# Mutating a minibinder against a DUF2190 family protein

Target, a DUF2190 family protein: MAKNYAQDGKTIPLVNSGATDIQSGDPVVVGKLIAVAITDIPAGDTGDGFTEGVFLLPKVSADAVTAGAQVYLKDGKIQTDETDAVAAGIAWEDAPANTTVVEVKINV

Starting binder: MKKYSYEEMVRFMRAEFAKRGAPFDEDMFRRTSPMFQAGLVTLEDAERNIDRKVAMYAEGYEARMKKAQ

In silico complex, binder last:
């Protein structure tokens, strides 16, 4: 098995124990880190998520984010408030208030 | 499972944005597509999710176009 596959920690199994499907590109909480679903994961299925890299993720519209800021994941969206949220990583680009997506380098 | 190159995926995305009349910010796509670069997303999966992908990327582009005015 080549060392650049799952053994390097680039991907993690994602069990979808929820009632709705996870779509490819969705950010998902896995304990104290997040993963980005690689493919669609129907409810009840197991798929895989990417644990590193830069991804375009949904953002709470009201939050203004500057590149380099620590951001958090809650309810499927990136936000600046850590309350009841999981550390997602660092914003890779500015995302002003009233925009709905942000580039994030995850788990950093 | 069919193999494809990352550049083939970028061409696919460009064409799909064009079909829909949506702007394609290729630099943003390249910065934010490590799972495609790693070959972990099949073409079938990309096709299944294309409308959602186009919508997300177009939102980012339009926000920047409004700022550039």
């Amino acid at each position: 098995m080549a060392k650049n596959y799952a053994q390097d920690g680039k991907t993690i199994p994602l069990v979808n124990s929820g009632a709705t499907d996870i779509q490819s590109g969705d950010p998902v909480v896995v304990g104290k880190l997040i993963a980005v679903a690689i493919t669609d994961i129907p409810a009840g299925d197991t798929g895989d998520g990417f644990t590193e890299g830069v991804f375009l993720l949904p953002k709470v519209s009201a939050d203004a984010v500057t590149a380099g800021a620590q951001v958090y994941l809650k309810d499927g969206k990136i936000q600046t408030d850590e309350t009841d949220a999981v550390a997602a990583g660092i914003a890779w680009e500015d995302a002003p208030a009233n925009t709905t997506v942000v580039e994030v380098k995850i788990n950093v | 499972m069919k193999k494809y190159s990352y550049e083939e995926m970028v061409r696919f995305m460009r064409a799909e944005f064009a079909k829909r009349g949506a702007p394609f910010d290729e630099d943003m796509f390249r910065r934010t597509s490590p799972m495609f670069q790693a070959g972990l997303v099949t073409l079938e999966d990309a096709e299944r999710n294309i409308d959602r992908k186009v919508a997300m990327y177009a939102e980012g582009y339009e926000a920047r176009m409004k700022k550039a005015q």

All structures here, and all verdicts on whether a mutation helps binding, are computed rather than measured.

## 1. Lys53Asn

Problem: Relative to the starting design, would Lys53Asn be expected to raise or lower binding?

Solution: Raise it, by prediction, so Lys53Asn is kept. The lysine, in binder helix 4, only grazes target Ser24 and Gly25, and asparagine makes no lasting contact. Binder Arg52 also loses its hydrogen bond to target Gln23. The contacts do not explain the gain, though removing a positive charge beside Arg52 may help.

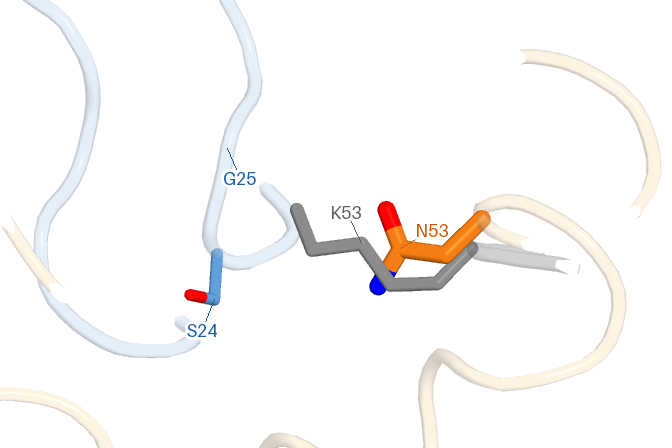
Lys53Asn, with the old side chain in gray, the new one in orange, and target Ser24 and Gly25 in blue. Only one of the repeated predictions is pictured each time, with dashes for its possible hydrogen bonds; a bond that most other predictions lack is treated as absent in the text.

## 2. Asn53Trp

Problem: Imagine a mutant that differs from the best design so far only by Asn53Trp. How would its affinity compare?

Solution: Its predicted affinity is comparable, so Asn53 stays. Unlike asparagine, tryptophan reaches the backbone of target Ser24 with a hydrogen bond, and binder Arg52 regains its bond to target Gln23. However, binder Met35 loses its packing against target Val36 and Phe55, so the gains and losses may cancel.

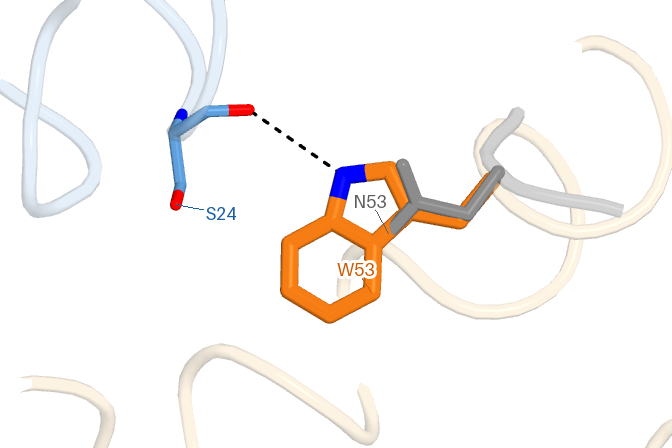
Asn53Trp beside target Ser24.

## 3. Met35Ala + Arg52Leu

Problem: Is the Met35Ala + Arg52Leu mutant predicted to bind more strongly than the best design so far?

Solution: No, it is predicted to bind far more weakly and is dropped. Met35, in binder helix 3, lies against target Val36, Ala37, Ile38, Phe50 and Phe55. Arg52, in helix 4, touches target Gln23, hydrogen-bonds to the Ser24 backbone and forms a salt bridge with Asp26. The mutant cannot be placed reliably on the target. Alanine may underfill the hydrophobic patch, and leucine cannot replace arginine's polar bonds, so either could be responsible.

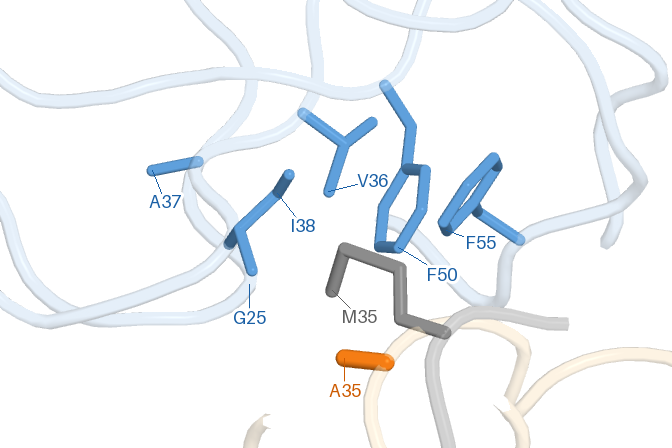
Met35Ala among target Val36, Ala37, Ile38, Phe50 and Phe55.

## 4. Arg31Tyr + Arg52His

Problem: Does Arg31Tyr + Arg52His leave binding intact?

Solution: No, it severely impairs predicted binding and is discarded. Arg31, in binder helix 2, rests on target Trp92 and pairs with Glu103, while binder Arg52 pairs with target Asp26. No dependable bound arrangement emerges for the mutant. Tyrosine is neutral and histidine mostly so, which probably costs both salt bridges.

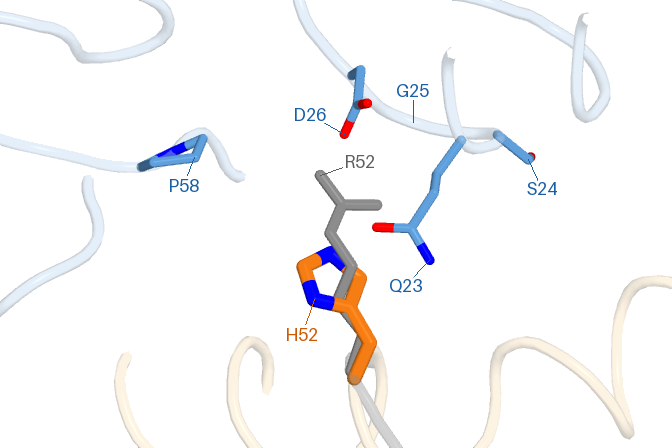
Arg52His near target Gln23, Ser24, Asp26 and Pro58.

## 5. Ala63Val

Problem: Would Ala63Val be expected to raise or lower binding relative to the best design so far?

Solution: Neither; predicted binding is about the same, and Ala63 stays. Alanine, in binder helix 4, touches target Thr99, and the larger valine also reaches Ala95. Binder Glu59 gains a hydrogen bond to the target's Thr100 backbone, and binder Arg64 a salt bridge to target Glu103. Binder Lys67 trades its salt bridge with target Asp94 for packing against Glu93. Extra contacts need not make a better design.

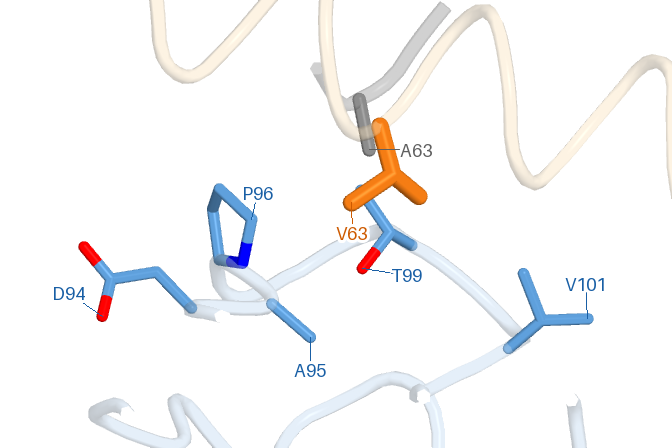
Ala63Val with target Asp94, Ala95, Pro96, Thr99 and Val101.

## 6. Val41Ile + Arg52Leu + Gly60Lys

Problem: Suppose the best design so far acquires Val41Ile + Arg52Leu + Gly60Lys. How would its affinity compare?

Solution: Predicted affinity is far lower, and none of these is kept. Beforehand, binder loop residue Val41 has no stable contact, and Gly60 in helix 4 only brushes target Val101. The mutant's placement is uncertain. Losing Arg52's polar bonds is again a plausible cause, although a long lysine replacing glycine could also crowd the interface.

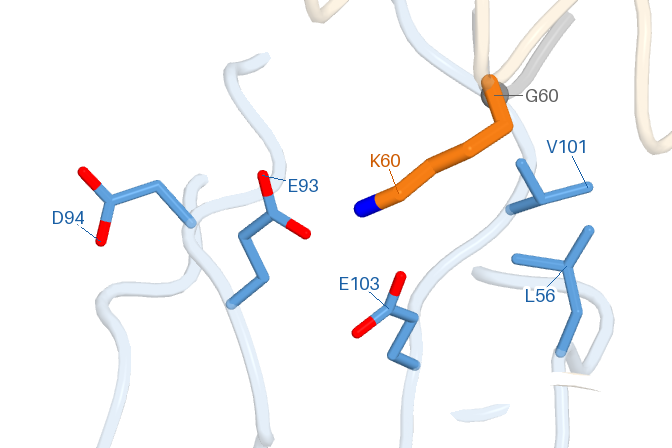
Gly60Lys with target Leu56, Glu93, Asp94, Val101 and Glu103.

## 7. Val41Leu

Problem: Is the Val41Leu mutant predicted to bind more strongly than the best design so far?

Solution: Yes, its modelled binding is stronger, and Val41Leu is carried forward. Where valine makes no steady contact, leucine just reaches target Ile38 and Thr39. Its extra length may help cover the edge of the hydrophobic patch, even though binder Met35 loses contact with target Val36.

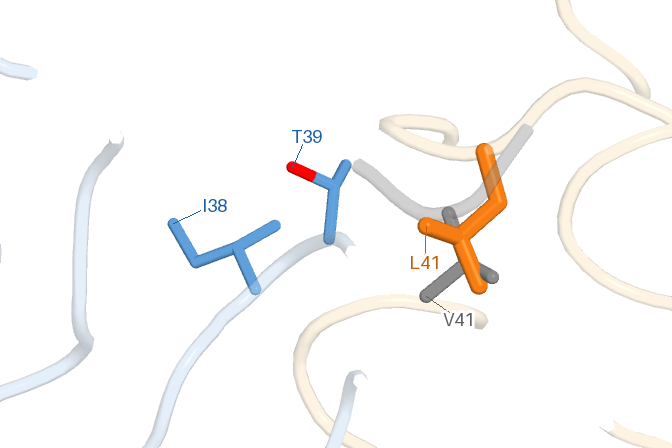
Val41Leu beside target Ile38 and Thr39.

## 8. Glu59Arg

Problem: Does Glu59Arg preserve the binding of the best design so far?

Solution: No, it weakens predicted binding, so Glu59 stays. Both side chains, in binder helix 4, hydrogen-bond to target Thr100 and lie against Val101, and arginine adds a bond to the Thr100 backbone. Elsewhere, binder Asn49 loses its hydrogen bond to target Gln23. That loss or the charge reversal may matter, since the local contacts do not explain the decline.

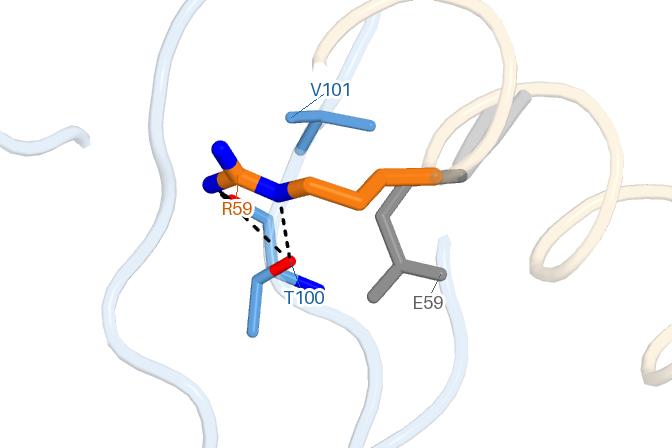
Glu59Arg beside target Thr100 and Val101.

## 9. Tyr57Arg

Problem: Would Tyr57Arg be expected to raise or lower binding?

Solution: Lower it sharply, by prediction, so Tyr57 stays. This tyrosine in binder helix 4 sits against Leu56 on a target strand. With arginine, no convincing complex is found. An aromatic ring probably covers the nonpolar leucine better than a flexible, charged side chain that is costly to bury.

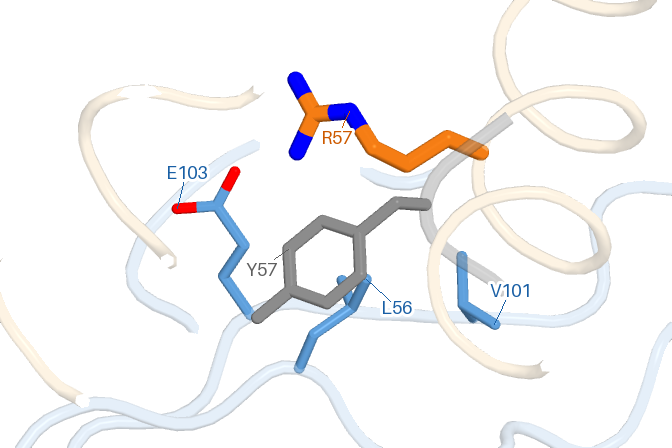
Tyr57Arg overlaid on the earlier design's pose, with target Leu56, Val101 and Glu103.

## 10. Ser33Leu

Problem: Picture the best design so far with only Ser33Leu added. How would its affinity compare?

Solution: Its computed affinity is much lower, and Ser33 stays. The serine only skims target Val54, yet the mutant has no well-defined position on the target, so lost contact explains little. Ser33 lies in the loop between binder helices 2 and 3, where a small polar residue may support a turn that leucine disturbs.

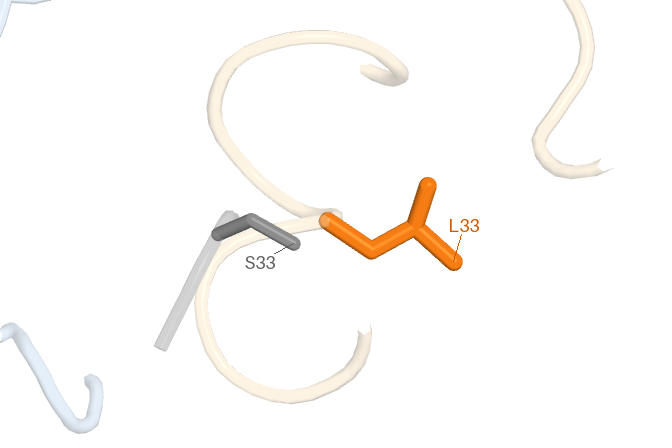
Ser33Leu overlaid on the earlier design's pose, with no target residue close enough to draw.

## 11. Met35His + Gly60Ala

Problem: Is Met35His + Gly60Ala predicted to strengthen binding over the best design so far?

Solution: Yes, predicted binding is stronger, and both mutations are kept. Histidine retains methionine's contacts with target Ile38, Phe50 and Phe55 and adds Gly25. Alanine packs against target Leu56, whereas glycine merely grazes Val101. A ring may suit the aromatic patch, while alanine may fill a small gap and steady helix 4, but neither can be credited alone.

Nearby packing shifts too. Binder Ala38, Leu41 and Glu59 gain it with target Phe50, Thr39 and Thr99, respectively, while binder Thr32, Leu40 and Ala63 lose it with target Leu56, Phe50 and Thr99.

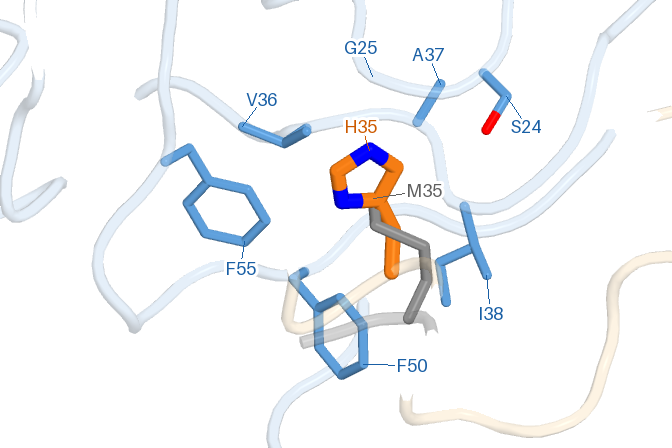
Met35His among target Gly25, Ile38, Phe50 and Phe55.

## 12. Lys67Arg

Problem: Does Lys67Arg leave binding intact?

Solution: Yes, predicted binding is essentially untouched, and Lys67 stays. Near the end of binder helix 4, lysine forms salt bridges with target Glu93 and Asp94. Arginine touches both, keeps the Glu93 bridge and hydrogen-bonds to the Asp94 backbone. Either positive side chain seems to suit this acidic loop.

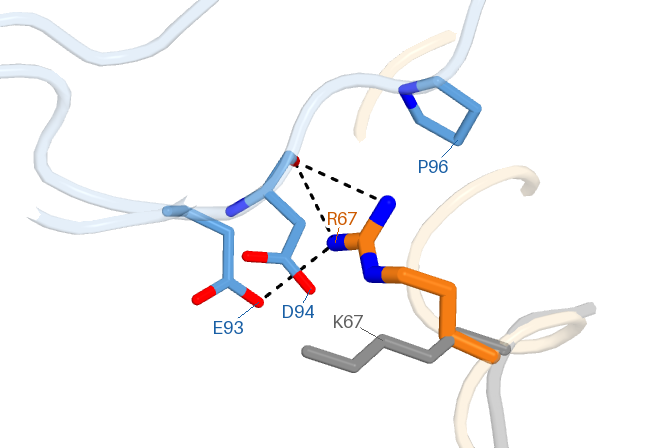
Lys67Arg near target Glu93, Asp94 and Pro96.

## 13. Arg52Tyr + Lys67Met

Problem: Relative to the best design so far, should Arg52Tyr + Lys67Met raise or lower binding?

Solution: It is expected to lower it greatly and is discarded. Tyrosine gives up arginine's bonds to target Gln23, Ser24 and Asp26 for a faint contact with Pro58. Methionine lies against target Asp94 and Pro96 but cannot form lysine's salt bridges. Although binder Thr32 regains contact with target Leu56, packing apparently cannot make up for charge pairing lost at both sites.

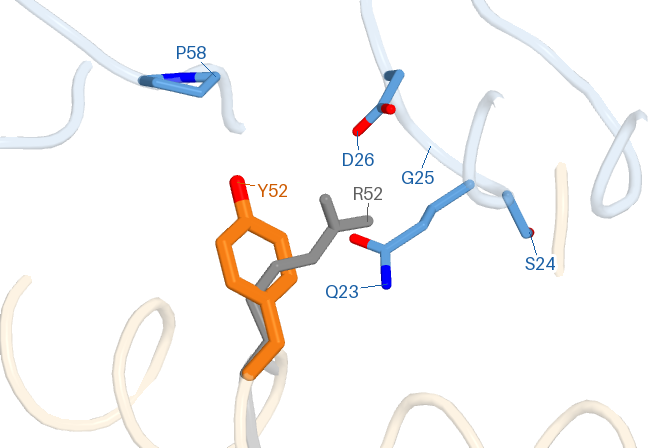
Arg52Tyr near target Gln23, Ser24, Asp26 and Pro58.

## 14. Ala38Thr + Arg48Lys + Lys67Leu

Problem: Imagine adding Ala38Thr + Arg48Lys + Lys67Leu to the best design so far. How would affinity compare?

Solution: Modelled affinity is far lower, so all three are dropped. In binder helix 3, threonine keeps alanine's contact with target Phe50 but swaps Tyr5 for Ile38, which binder Leu40 stops touching. Lys48, in helix 4, preserves the salt bridge to target Asp40. Binder Leu67 loses the bridges to target Glu93 and Asp94, though binder Arg31 picks up the former. The lost charge and shifted packing are both plausible causes, and neither is isolated.

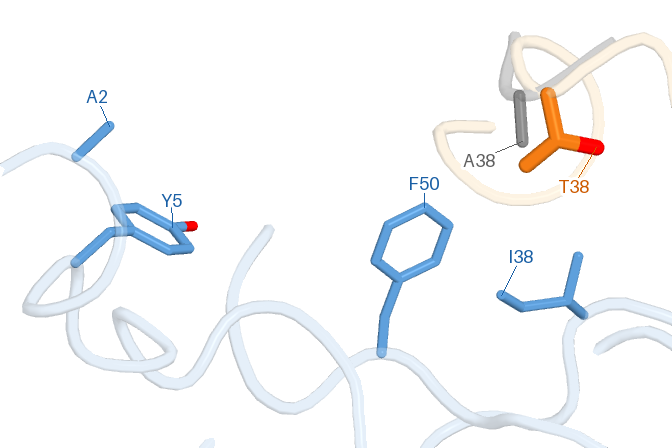
Ala38Thr with target Ala2, Tyr5, Ile38 and Phe50.

## 15. Arg64Leu + Lys67Glu

Problem: Is the Arg64Leu + Lys67Glu mutant predicted to bind more strongly?

Solution: No, it is predicted to bind more weakly than the best design so far and is set aside. Arg64, in binder helix 4, lightly touches target Glu93 and Glu103, and leucine grazes only Glu93. Binder Glu67 replaces lysine's salt bridges with a negative charge near target Asp94. Repulsion is a likely contributor, though removing Arg64's charge may also count.

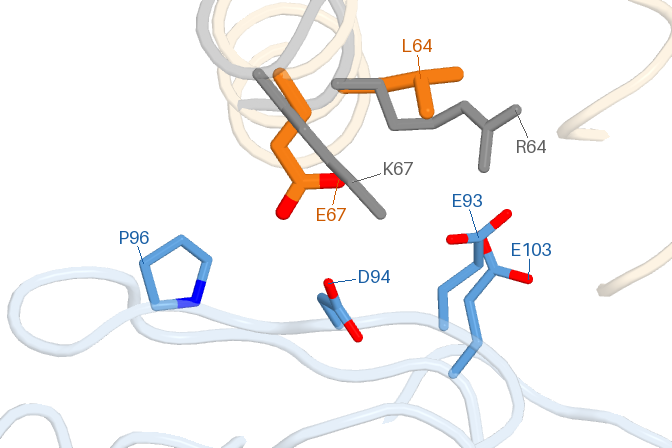
Arg64Leu + Lys67Glu with target Glu93, Asp94, Pro96 and Glu103.

## 16. Ala22Val + Arg30Tyr + Phe36Tyr

Problem: Does Ala22Val + Arg30Tyr + Phe36Tyr leave binding intact?

Solution: Yes, and it improves predicted binding, so all three are kept. These binder positions lie in a loop, helix 2 and helix 3, respectively, and none starts with a persistent target contact. Afterward, only Tyr36 brushes the target, at Ser24, while binder Glu59 gains a hydrogen bond to the target's Val101 backbone. The contacts explain little, and the benefit may come indirectly through the binder's own packing.

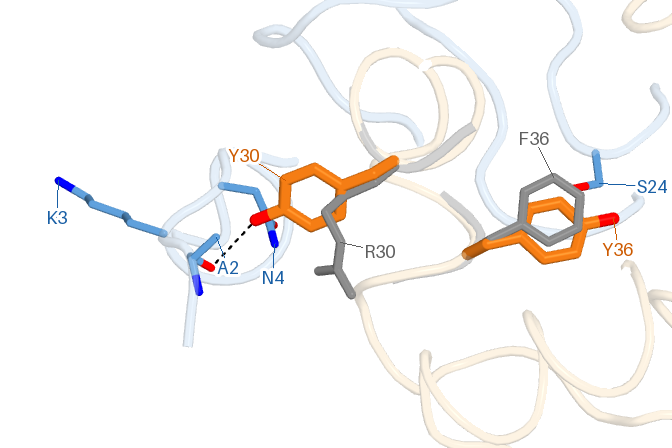
Arg30Tyr + Phe36Tyr with target Ala2, Lys3, Asn4 and Ser24.

## What this target wants from a binder

The best design overall carries Ala22Val + Arg30Tyr + Met35His + Phe36Tyr + Val41Leu + Lys53Asn + Gly60Ala and is predicted to bind far better than the start.

Final binder: MKKYSYEEMVRFMRAEFAKRGVPFDEDMFYRTSPHYQAGLLTLEDAERNIDRNVAMYAEAYEARMKKAQ

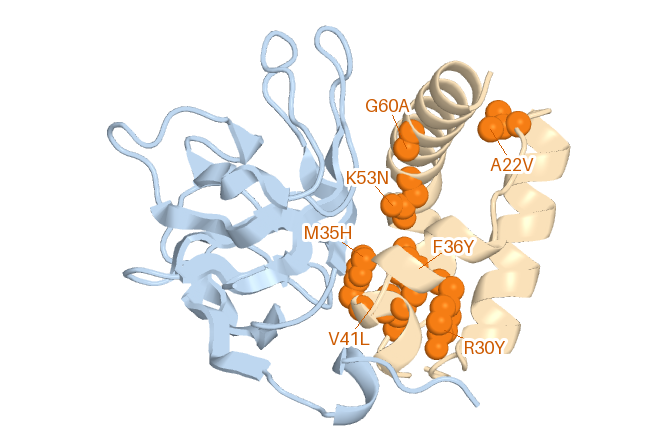
The final complex, with the target pale blue, the binder pale orange and side chains that differ from the start as orange spheres.

The predictions favor positive side chains facing the target's acidic residues: binder Arg52 at Asp26, Arg31 at Glu103, Arg48 at Asp40, and lysine or arginine at position 67 beside Glu93 and Asp94. Every mutant lacking Arg52 fares far worse, although each also carries another mutation.

They also favor covering the target's hydrophobic surface. Binder Pro34, His35, Ala38 and Leu40 share the patch formed by target Ile38, Phe50 and Phe55, with binder Leu41 at its edge. Binder Met56, aromatic Tyr57 and small Ala60 cover target Leu56. Elsewhere in the binder, a neutral residue at 53 and a hydrogen-bonding glutamate at 59 are preferred.

The predictions argue against removing the positive charge at binder position 52 or 67, placing arginine at 57 or 59, and putting leucine in the loop at 33.